The target was an archaeal DUF2110 family protein.

Target sequence: MFPPTTDYTSIPCRVVLEGNPLGPNMDDTTREVRRWVEHEFGEVPEDISVWAEEDEIVQVLIRLSDKVVISDLTWQDEEILEEASLVIRLSNWKPNSIQTRRMPDGLVRFKHRSNEIMLAAKVRAPEWAAALLEEWLMSMKGREIVPKGRAHQISDLKRRRDKLSKTLEQADLASIRGELKIIENRLNSADDRLSGKKA

Starting antibody Fv, numbered sequentially along each chain: VH: EVKLVESGGGLVQPGGSLTLSCATSGFTFSKYKMYWVRQTPEKRLEWVAYIKGYNDNKYYSDAVKGRFTISRDNAKNTLFLQMSRLKSEDTAVYYCARLLSTRFDYWGQGTSVTVSS VL: DVVMTQTPLSLPVSLGDQASISCRSSQSLLYSDGDDVLHWYLQKPGQSPKLLIYKVSKRFSGVPDRFSGSGSGTDFTLKISRVEAEDLGVYFCSQSLIPNKITFGGGTKLEIK

Folding the sequences together gives this model.
Amino acid sequence: MFPPTTDYTSIPCRVVLEGNPLGPNMDDTTREVRRWVEHEFGEVPEDISVWAEEDEIVQVLIRLSDKVVISDLTWQDEEILEEASLVIRLSNWKPNSIQTRRMPDGLVRFKHRSNEIMLAAKVRAPEWAAALLEEWLMSMKGREIVPKGRAHQISDLKRRRDKLSKTLEQADLASIRGELKIIENRLNSADDRLSGKKA
Amino acid sequence: EVKLVESGGGLVQPGGSLTLSCATSGFTFSKYKMYWVRQTPEKRLEWVAYIKGYNDNKYYSDAVKGRFTISRDNAKNTLFLQMSRLKSEDTAVYYCARLLSTRFDYWGQGTSVTVSS
Amino acid sequence: DVVMTQTPLSLPVSLGDQASISCRSSQSLLYSDGDDVLHWYLQKPGQSPKLLIYKVSKRFSGVPDRFSGSGSGTDFTLKISRVEAEDLGVYFCSQSLIPNKITFGGGTKLEIK
């Protein structure tokens, strides 16, 4: 039986179970984490949740197209550096298989199959993070059940582009403009493959 | 002061093996992705391999996959490149480089590897 | 693979001249907020490469303000407003779009006429 040792007085006021917005109101930490994710994984994250930010440590939950990630990151020279990550691919995931435990030394362990990550997060309930990760994985599994052709995928990207363009028109934020650019690049790649151009 | 010092280069026959080392100091070695980057006799720069700081995730260019092994000893702040089945195309100066975000902010002085009969 | 093409291959100059070096990528280097992963390195004679300009236009620590970088997408330029003797060497551009696919340009040698 593990005692609750959570100290909620040290949690940043922006601690959220759901992902942080990736739109006009994206804060600076989420922006830099998104940039790191795009470079590291080669795709725009569908969602990011900053689980904890304390001192120079940033602990994040990341939703990608076919996997989720929990990462322990640090600020170094105004850049985000990866300390460790636990990657959970949809193809390797079964419901309720993400295990969490607050260890006697105060560290939090996230475990999936033979892989784990140990975090120095003292104040946040790890089962909340695991629940979000599994909710994201379940949502991805639902998308696999519905067949998606190339035309449907292009239509989805066009809808996302139109939504972001409308939001940018209303908010005039630079971060939305950047997300539109990534979507346009993906659409151009799809159009090139349809026209027979070699990538 | 960040310092990277390569060693272990030399002359080797085709098919031979060689292990390069890179001693580091002046930074928290375990926090950084570390690369081997080589410069051919034609002065072209090519990445060779890289390794993350916290696990065994290792990545190789197509030119060296299956022949080279990158490793690190975080307790000794040392990066390694184990090269086997060397070819004449592997002749180069080999640099140890630290990656900060997307850029190589510090490079060692290089160690020369020559593969010839 | 992203091919980085530098022009010219050799650039003879007189001291005090303005110099301009071009780097072109085979695909766009932009990410969502306009940050490029295009960097410039200088290899002085007998030395290893050293970081000069990162993210297109940002000068690394200790780099004089006579060096400037510009460009976007696929076309990038490094300019030196007044070439000094310590600027001589080979300039390389690089792209770091994906960590296991970093590529470099072929280099531009800056040398005295």

All structures and binding effects described here were computed rather than measured, so however plausible, they remain predictions.

## Candidate 1: four edits across both chains

Heavy-chain K33Y and T102A, together with light-chain Y31P and D35E, were predicted to bind far worse than the parent sequence. In the parent, heavy-chain K33 formed a salt bridge with target E40, and heavy-chain T102 lay against target H39. Light-chain Y31 rested on target E38 and H39, while light-chain D35 paired with target R35.

The candidate could not be placed reliably on the target, so its contacts were unknown. It had lost a positive charge, an aromatic ring and some bulk beside the same target helix, but no single edit could be blamed. None was kept.

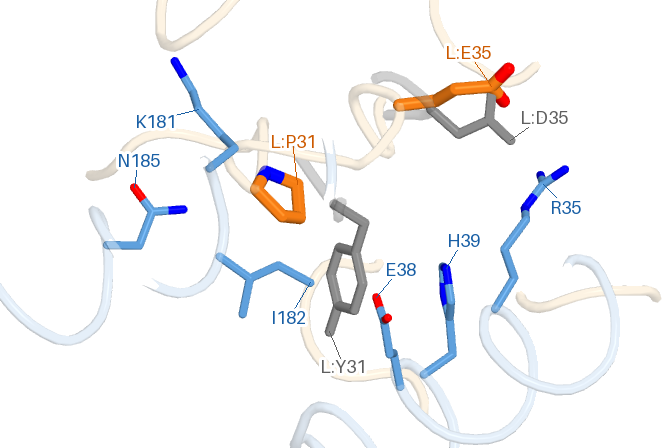
Light-chain Y31P and D35E are laid onto the parent's pose near target R35, E38 and H39, with old side chains in gray, new ones in orange and target residues in blue. Throughout, dashed lines are the polar contacts of just the one model drawn; the text follows the consensus of the predictions, so the two can differ.

## Candidate 2: light-chain V37Q

Computed binding went down sharply with light-chain V37Q. The valine, in CDR-L1, had sat against target H39, and with glutamine no dependable pose emerged. A longer polar side chain may have been hard to fit beside the histidine, although there was no structure to support that reading. Valine stayed.

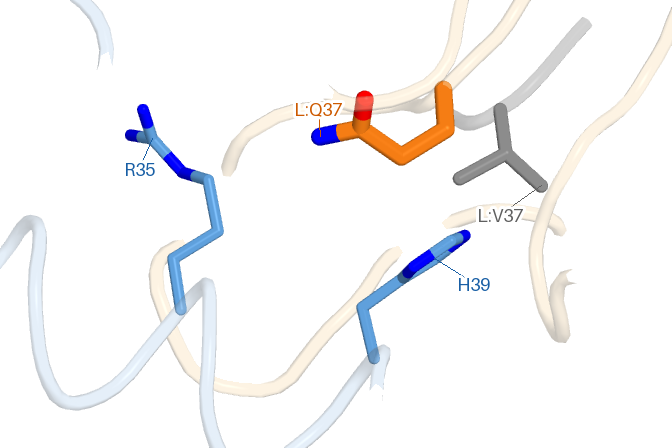
Light-chain V37Q is shown with target R35 and H39.

## Candidate 3: light-chain L30E

Light-chain L30E left predicted binding essentially unchanged. Neither leucine nor glutamate made a lasting contact with the target from this CDR-L1 position, so the new charge had no steady partner. Nearby, the backbone of light-chain S32 gained a hydrogen bond to target E38, without an evident net benefit. The parent sequence was retained.

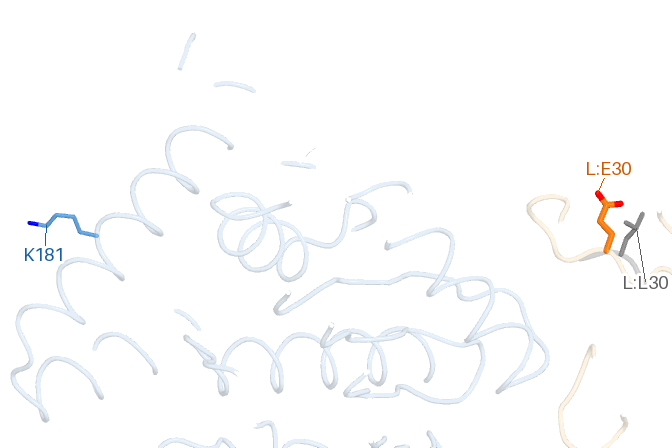
Light-chain L30E is shown with target K181.

## Candidate 4: heavy-chain K33L

Heavy-chain K33L was expected to reduce affinity greatly. The lysine in CDR-H1 had formed a salt bridge with target E40. Leucine offered neither a charge nor a hydrogen bond to that carboxylate, and the candidate had no trustworthy pose.

This single edit suggested that the position needed a positive charge. Loss of the same lysine might also have been enough to account for candidate 1. The edit was dropped.

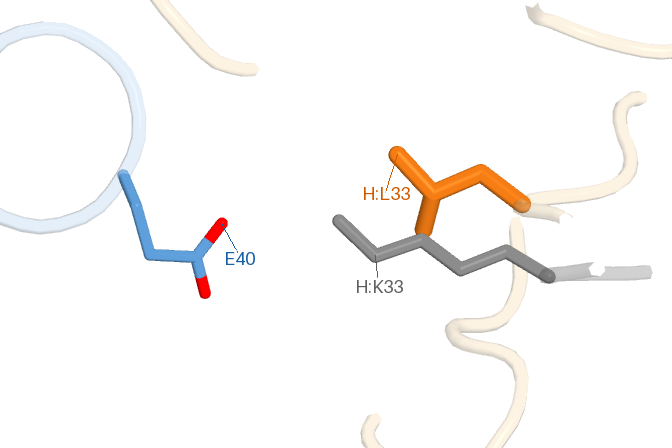
Heavy-chain K33L is shown with target E40.

## Candidate 5: heavy-chain L99Y

Predicted binding was stronger with heavy-chain L99Y. Leucine at this CDR-H3 position had made no consistent target contact, whereas tyrosine formed a hydrogen bond with target H39. Its greater length and polar tip probably suited a histidine, which can either donate or accept such a bond.

The surrounding contacts changed too. Light-chain Y31 and the backbone of light-chain L97 each gained a hydrogen bond to target H39. Light-chain S32 gained a backbone bond to target E38 and gave up its bond to target R34. The benefit plausibly came from this whole network around the histidine. The candidate became the parent sequence.

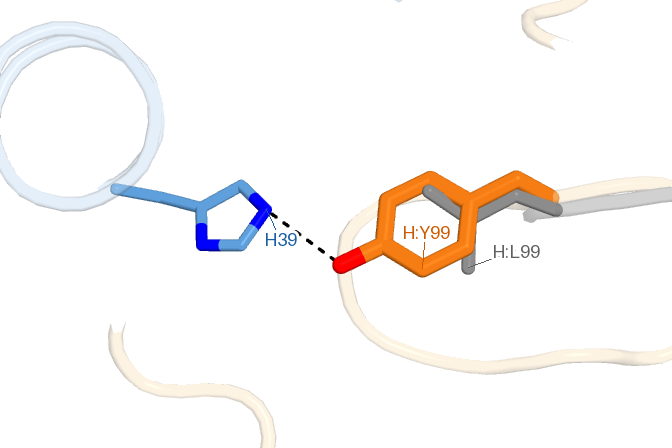
Heavy-chain L99Y is shown with target H39.

## Candidate 6: heavy-chain L100V

The candidate carrying heavy-chain L100V was inferior by the score. Leucine in CDR-H3 had lain across E79 and L81 on a target strand, and valine held on to neither. The pose moved, and heavy-chain R103 also stopped packing against target E79.

Valine is just as nonpolar in character but one carbon shorter, so the likely problem was reach. Leucine was retained.

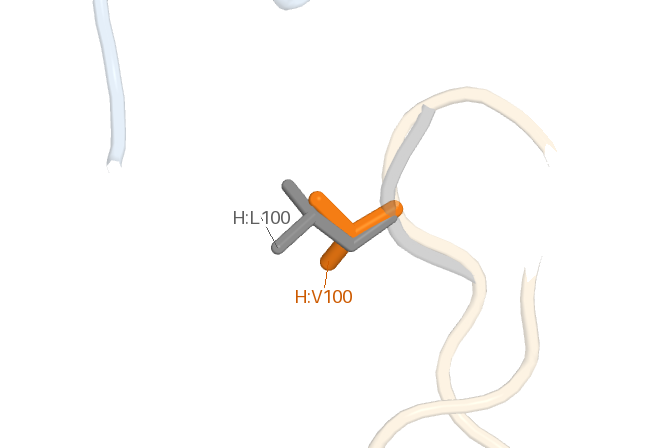
Heavy-chain L100V is shown with the old binder laid onto the new pose and no target residue near enough to draw.

## Candidate 7: heavy-chain S101V

Heavy-chain S101V was predicted to bind worse. This CDR-H3 serine had linked two parts of the target, hydrogen bonding to H39 through its backbone and to E79 through its side chain. Valine preserved the backbone bond and still packed against target E79, but had no hydroxyl to offer the carboxylate. Packing alone apparently did not make up for the missing bond, and serine stayed.

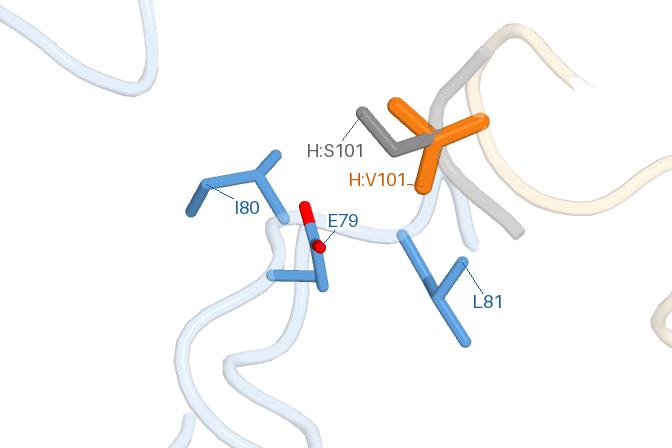
Heavy-chain S101V is shown with target E79, I80 and L81.

## Candidate 8: four edits in three loops

Heavy-chain Y32R combined with light-chain Y31N, D33W and I98L sent computed binding far down. In the parent sequence, heavy-chain Y32 touched target L81, and light-chain Y31 lay on target E38 and H39 while hydrogen bonding to the histidine. Light-chain D33 had a salt bridge with target R35, and light-chain I98 only grazed target H39.

No reliable complex was obtained. The loss of two contacting rings and a charge pair offered several possible causes, which this candidate could not separate. The set was discarded.

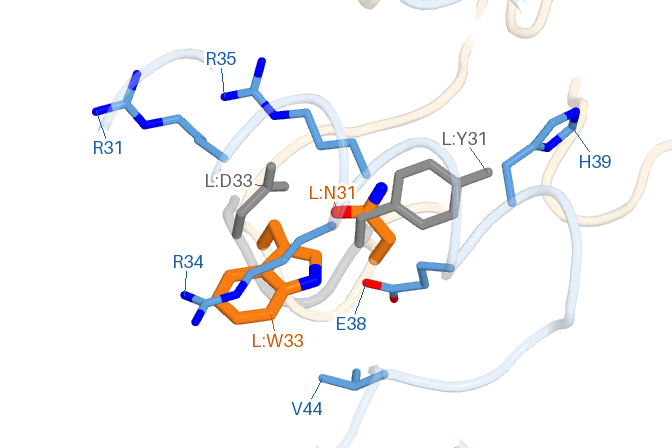
Light-chain D33W and Y31N are laid onto the parent's pose near target R31, R34, R35, E38 and H39.

## Candidate 9: two edits on each chain

Predicted binding was much weaker with heavy-chain Y32F and Y54F plus light-chain S32N and D33P. Both phenylalanines preserved the packing of the tyrosines they replaced, heavy-chain F32 on target L81 and heavy-chain F54 along target E82 through S85. Without its hydroxyl, however, F54 lacked the hydrogen bonds to target E82 and the backbone of target S85.

Light-chain N32 lost the serine's bonds to target E38 and merely brushed target R35. Light-chain P33 had no stable contact in place of the salt bridge to target R35. The pose shifted, bringing heavy-chain K52 against target E82 and drawing light-chain Y31 off target E38. Polar contacts lost on both chains may have added up, but their shares were unknown. The parent sequence stood.

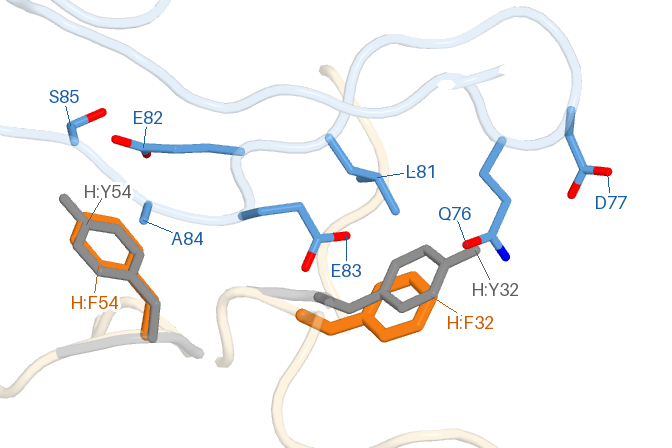
Heavy-chain Y54F and Y32F are shown with target L81, E82, E83, A84 and S85.

## Candidate 10: heavy-chain K31G

Heavy-chain K31G was expected to reduce affinity. The CDR-H1 lysine had packed against target E83 and formed a salt bridge with it, while glycine came only into marginal contact with target L81 and E82. Losing the charge pair was the simplest explanation, though glycine may also have loosened the loop. The edit was not kept.

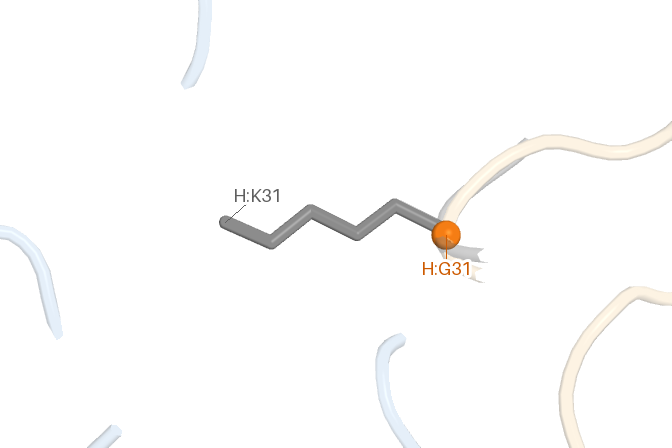
Heavy-chain K31G is shown with the old binder laid onto the new pose and no target residue within drawing range.

## Candidate 11: light-chain Y31A

With light-chain Y31A, the antibody was predicted to bind far worse. Tyrosine had covered target E38 and H39 and hydrogen bonded to the latter, whereas alanine kept no regular contact at all.

This isolated a position that had also been edited in candidates 1 and 8. All three replacements were consistent with a need for tyrosine against the target helix, although they did not distinguish the value of the ring from that of its hydroxyl. Tyrosine remained.

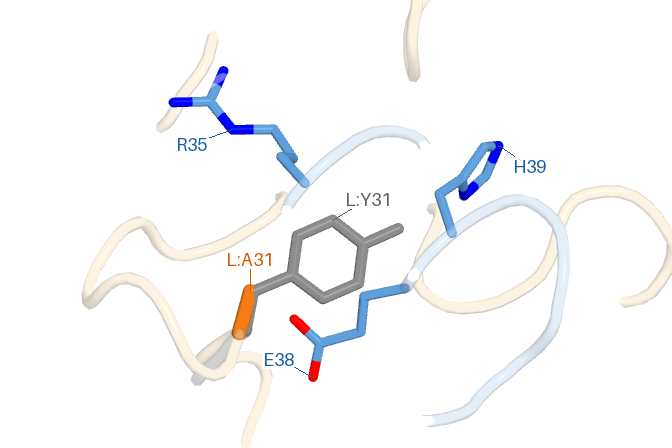
Light-chain Y31A is shown with target R35, E38 and H39.

## Candidate 12: light-chain I98L

Computed binding went up with light-chain I98L. Isoleucine in CDR-L3 had only skimmed target H39, and leucine skimmed both H39 and the target loop residue G42. Such faint contacts did not really explain the gain, though moving the side-chain branch may have eased the loop's fit.

The same edit had been part of candidate 8, where any benefit was evidently masked by the other changes. It was now carried into the parent sequence.

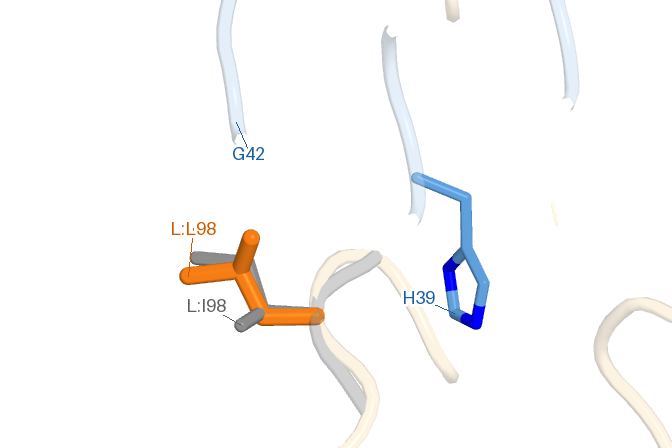
Light-chain I98L is shown near target H39 and G42, with the old binder laid onto the new pose.

## Candidate 13: one heavy-chain and three light-chain edits

Heavy-chain K33R with light-chain D33P, V37S and L97F was expected to enhance affinity. Heavy-chain R33 kept the salt bridge to target E40 and added one to target E82, as arginine's broad charged end readily allows. Light-chain F97 retained the backbone bond to target H39 and laid its ring against target E38.

Light-chain P33 traded the salt bridge with target R35 for packing on target R31 and R34. It had found no such contacts in candidate 9, so its role seemed to depend on its neighbours. Light-chain V37 no longer had a steady contact in the parent, and serine made none either.

The pose shifted, and light-chain Y31 gained packing on target R35. Heavy-chain K31, Y32 and L100 ceased to pack on target E83, L81 and E79, respectively. The gain could be assigned only to the group, and all four edits entered the parent sequence.

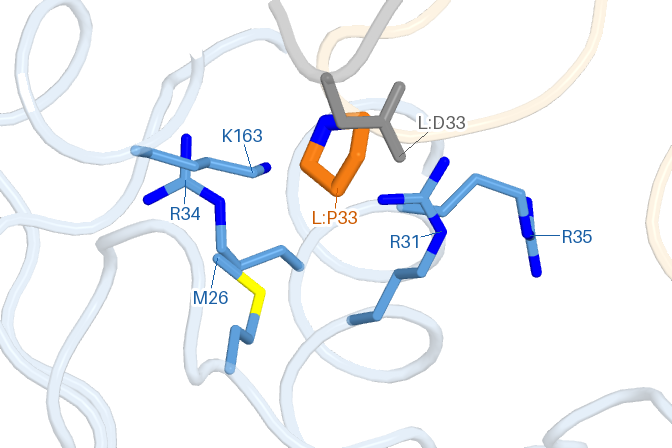
Light-chain D33P is shown with target R31, R34 and R35.

## Candidate 14: light-chain F97L

Predicted binding was much weaker after light-chain F97L, which restored the original CDR-L3 residue. Leucine kept the backbone bond to target H39 but lost the packing on target E38. Heavy-chain Y99 also stopped packing on target H39, and two backbone hydrogen bonds disappeared, from heavy-chain S101 to target H39 and from light-chain S32 to target E38.

The ring therefore appeared to steady contacts made by both chains. This isolated the importance of F97 in the new background, without showing what the other edits of candidate 13 contributed. Phenylalanine was retained.

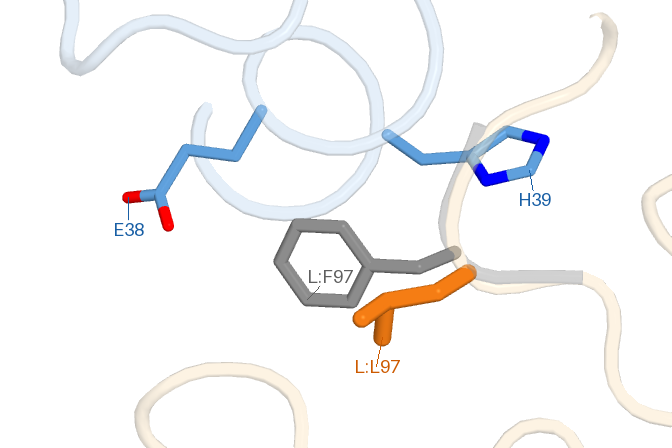
Light-chain F97L is shown with target E38 and H39.

## The resulting design and the target's preferences

Candidate 13 was the best overall, with a confidently modelled interface and far stronger predicted binding than the starting antibody. It carried heavy-chain K33R and L99Y and light-chain D33P, V37S, L97F and I98L.

Final sequence: VH: EVKLVESGGGLVQPGGSLTLSCATSGFTFSKYRMYWVRQTPEKRLEWVAYIKGYNDNKYYSDAVKGRFTISRDNAKNTLFLQMSRLKSEDTAVYYCARYLSTRFDYWGQGTSVTVSS VL: DVVMTQTPLSLPVSLGDQASISCRSSQSLLYSPGDDSLHWYLQKPGQSPKLLIYKVSKRFSGVPDRFSGSGSGTDFTLKISRVEAEDLGVYFCSQSFLPNKITFGGGTKLEIK

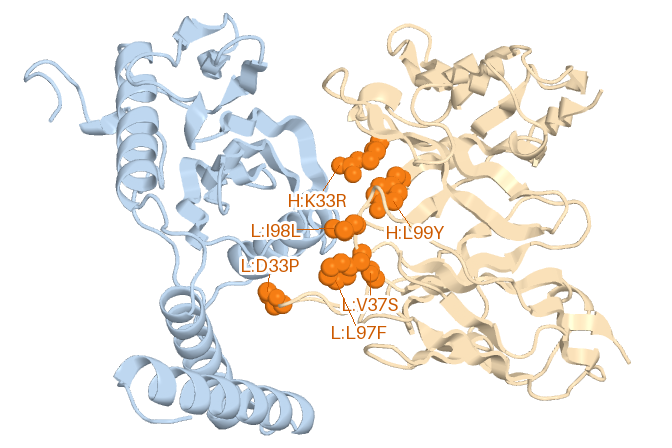
The whole final complex is shown with the target in pale blue, the binder in pale orange and the side chains that differ from the start as orange spheres.

The predictions favored surrounding target E38 and H39 with aromatic side chains: tyrosine at light-chain 31 and heavy-chain 99, and phenylalanine at light-chain 97. Backbone hydrogen bonds from light-chain S32, S96 and F97 and heavy-chain S101 completed that cluster. Leucine was preferred to isoleucine at light-chain 98, for unclear reasons.

The target's glutamates were best met by positive charges and hydroxyls. Heavy-chain R33 and K52 paired with target E40 and E82, while heavy-chain R103 and S101 and light-chain K55 engaged target E79. Heavy-chain L100 supplied the nonpolar reach to target L81. Heavy-chain Y54 packed and hydrogen bonded along target E82 through S85, though it was never tested alone.

The predictions argued against removing the charge at heavy-chain 33, shortening heavy-chain 100, losing the hydroxyl at heavy-chain 101, or giving up the ring at light-chain 31 or 97. Glutamine at light-chain 37 and glycine at heavy-chain 31 were also disfavored, although both were tested before the pose shifted in candidate 13.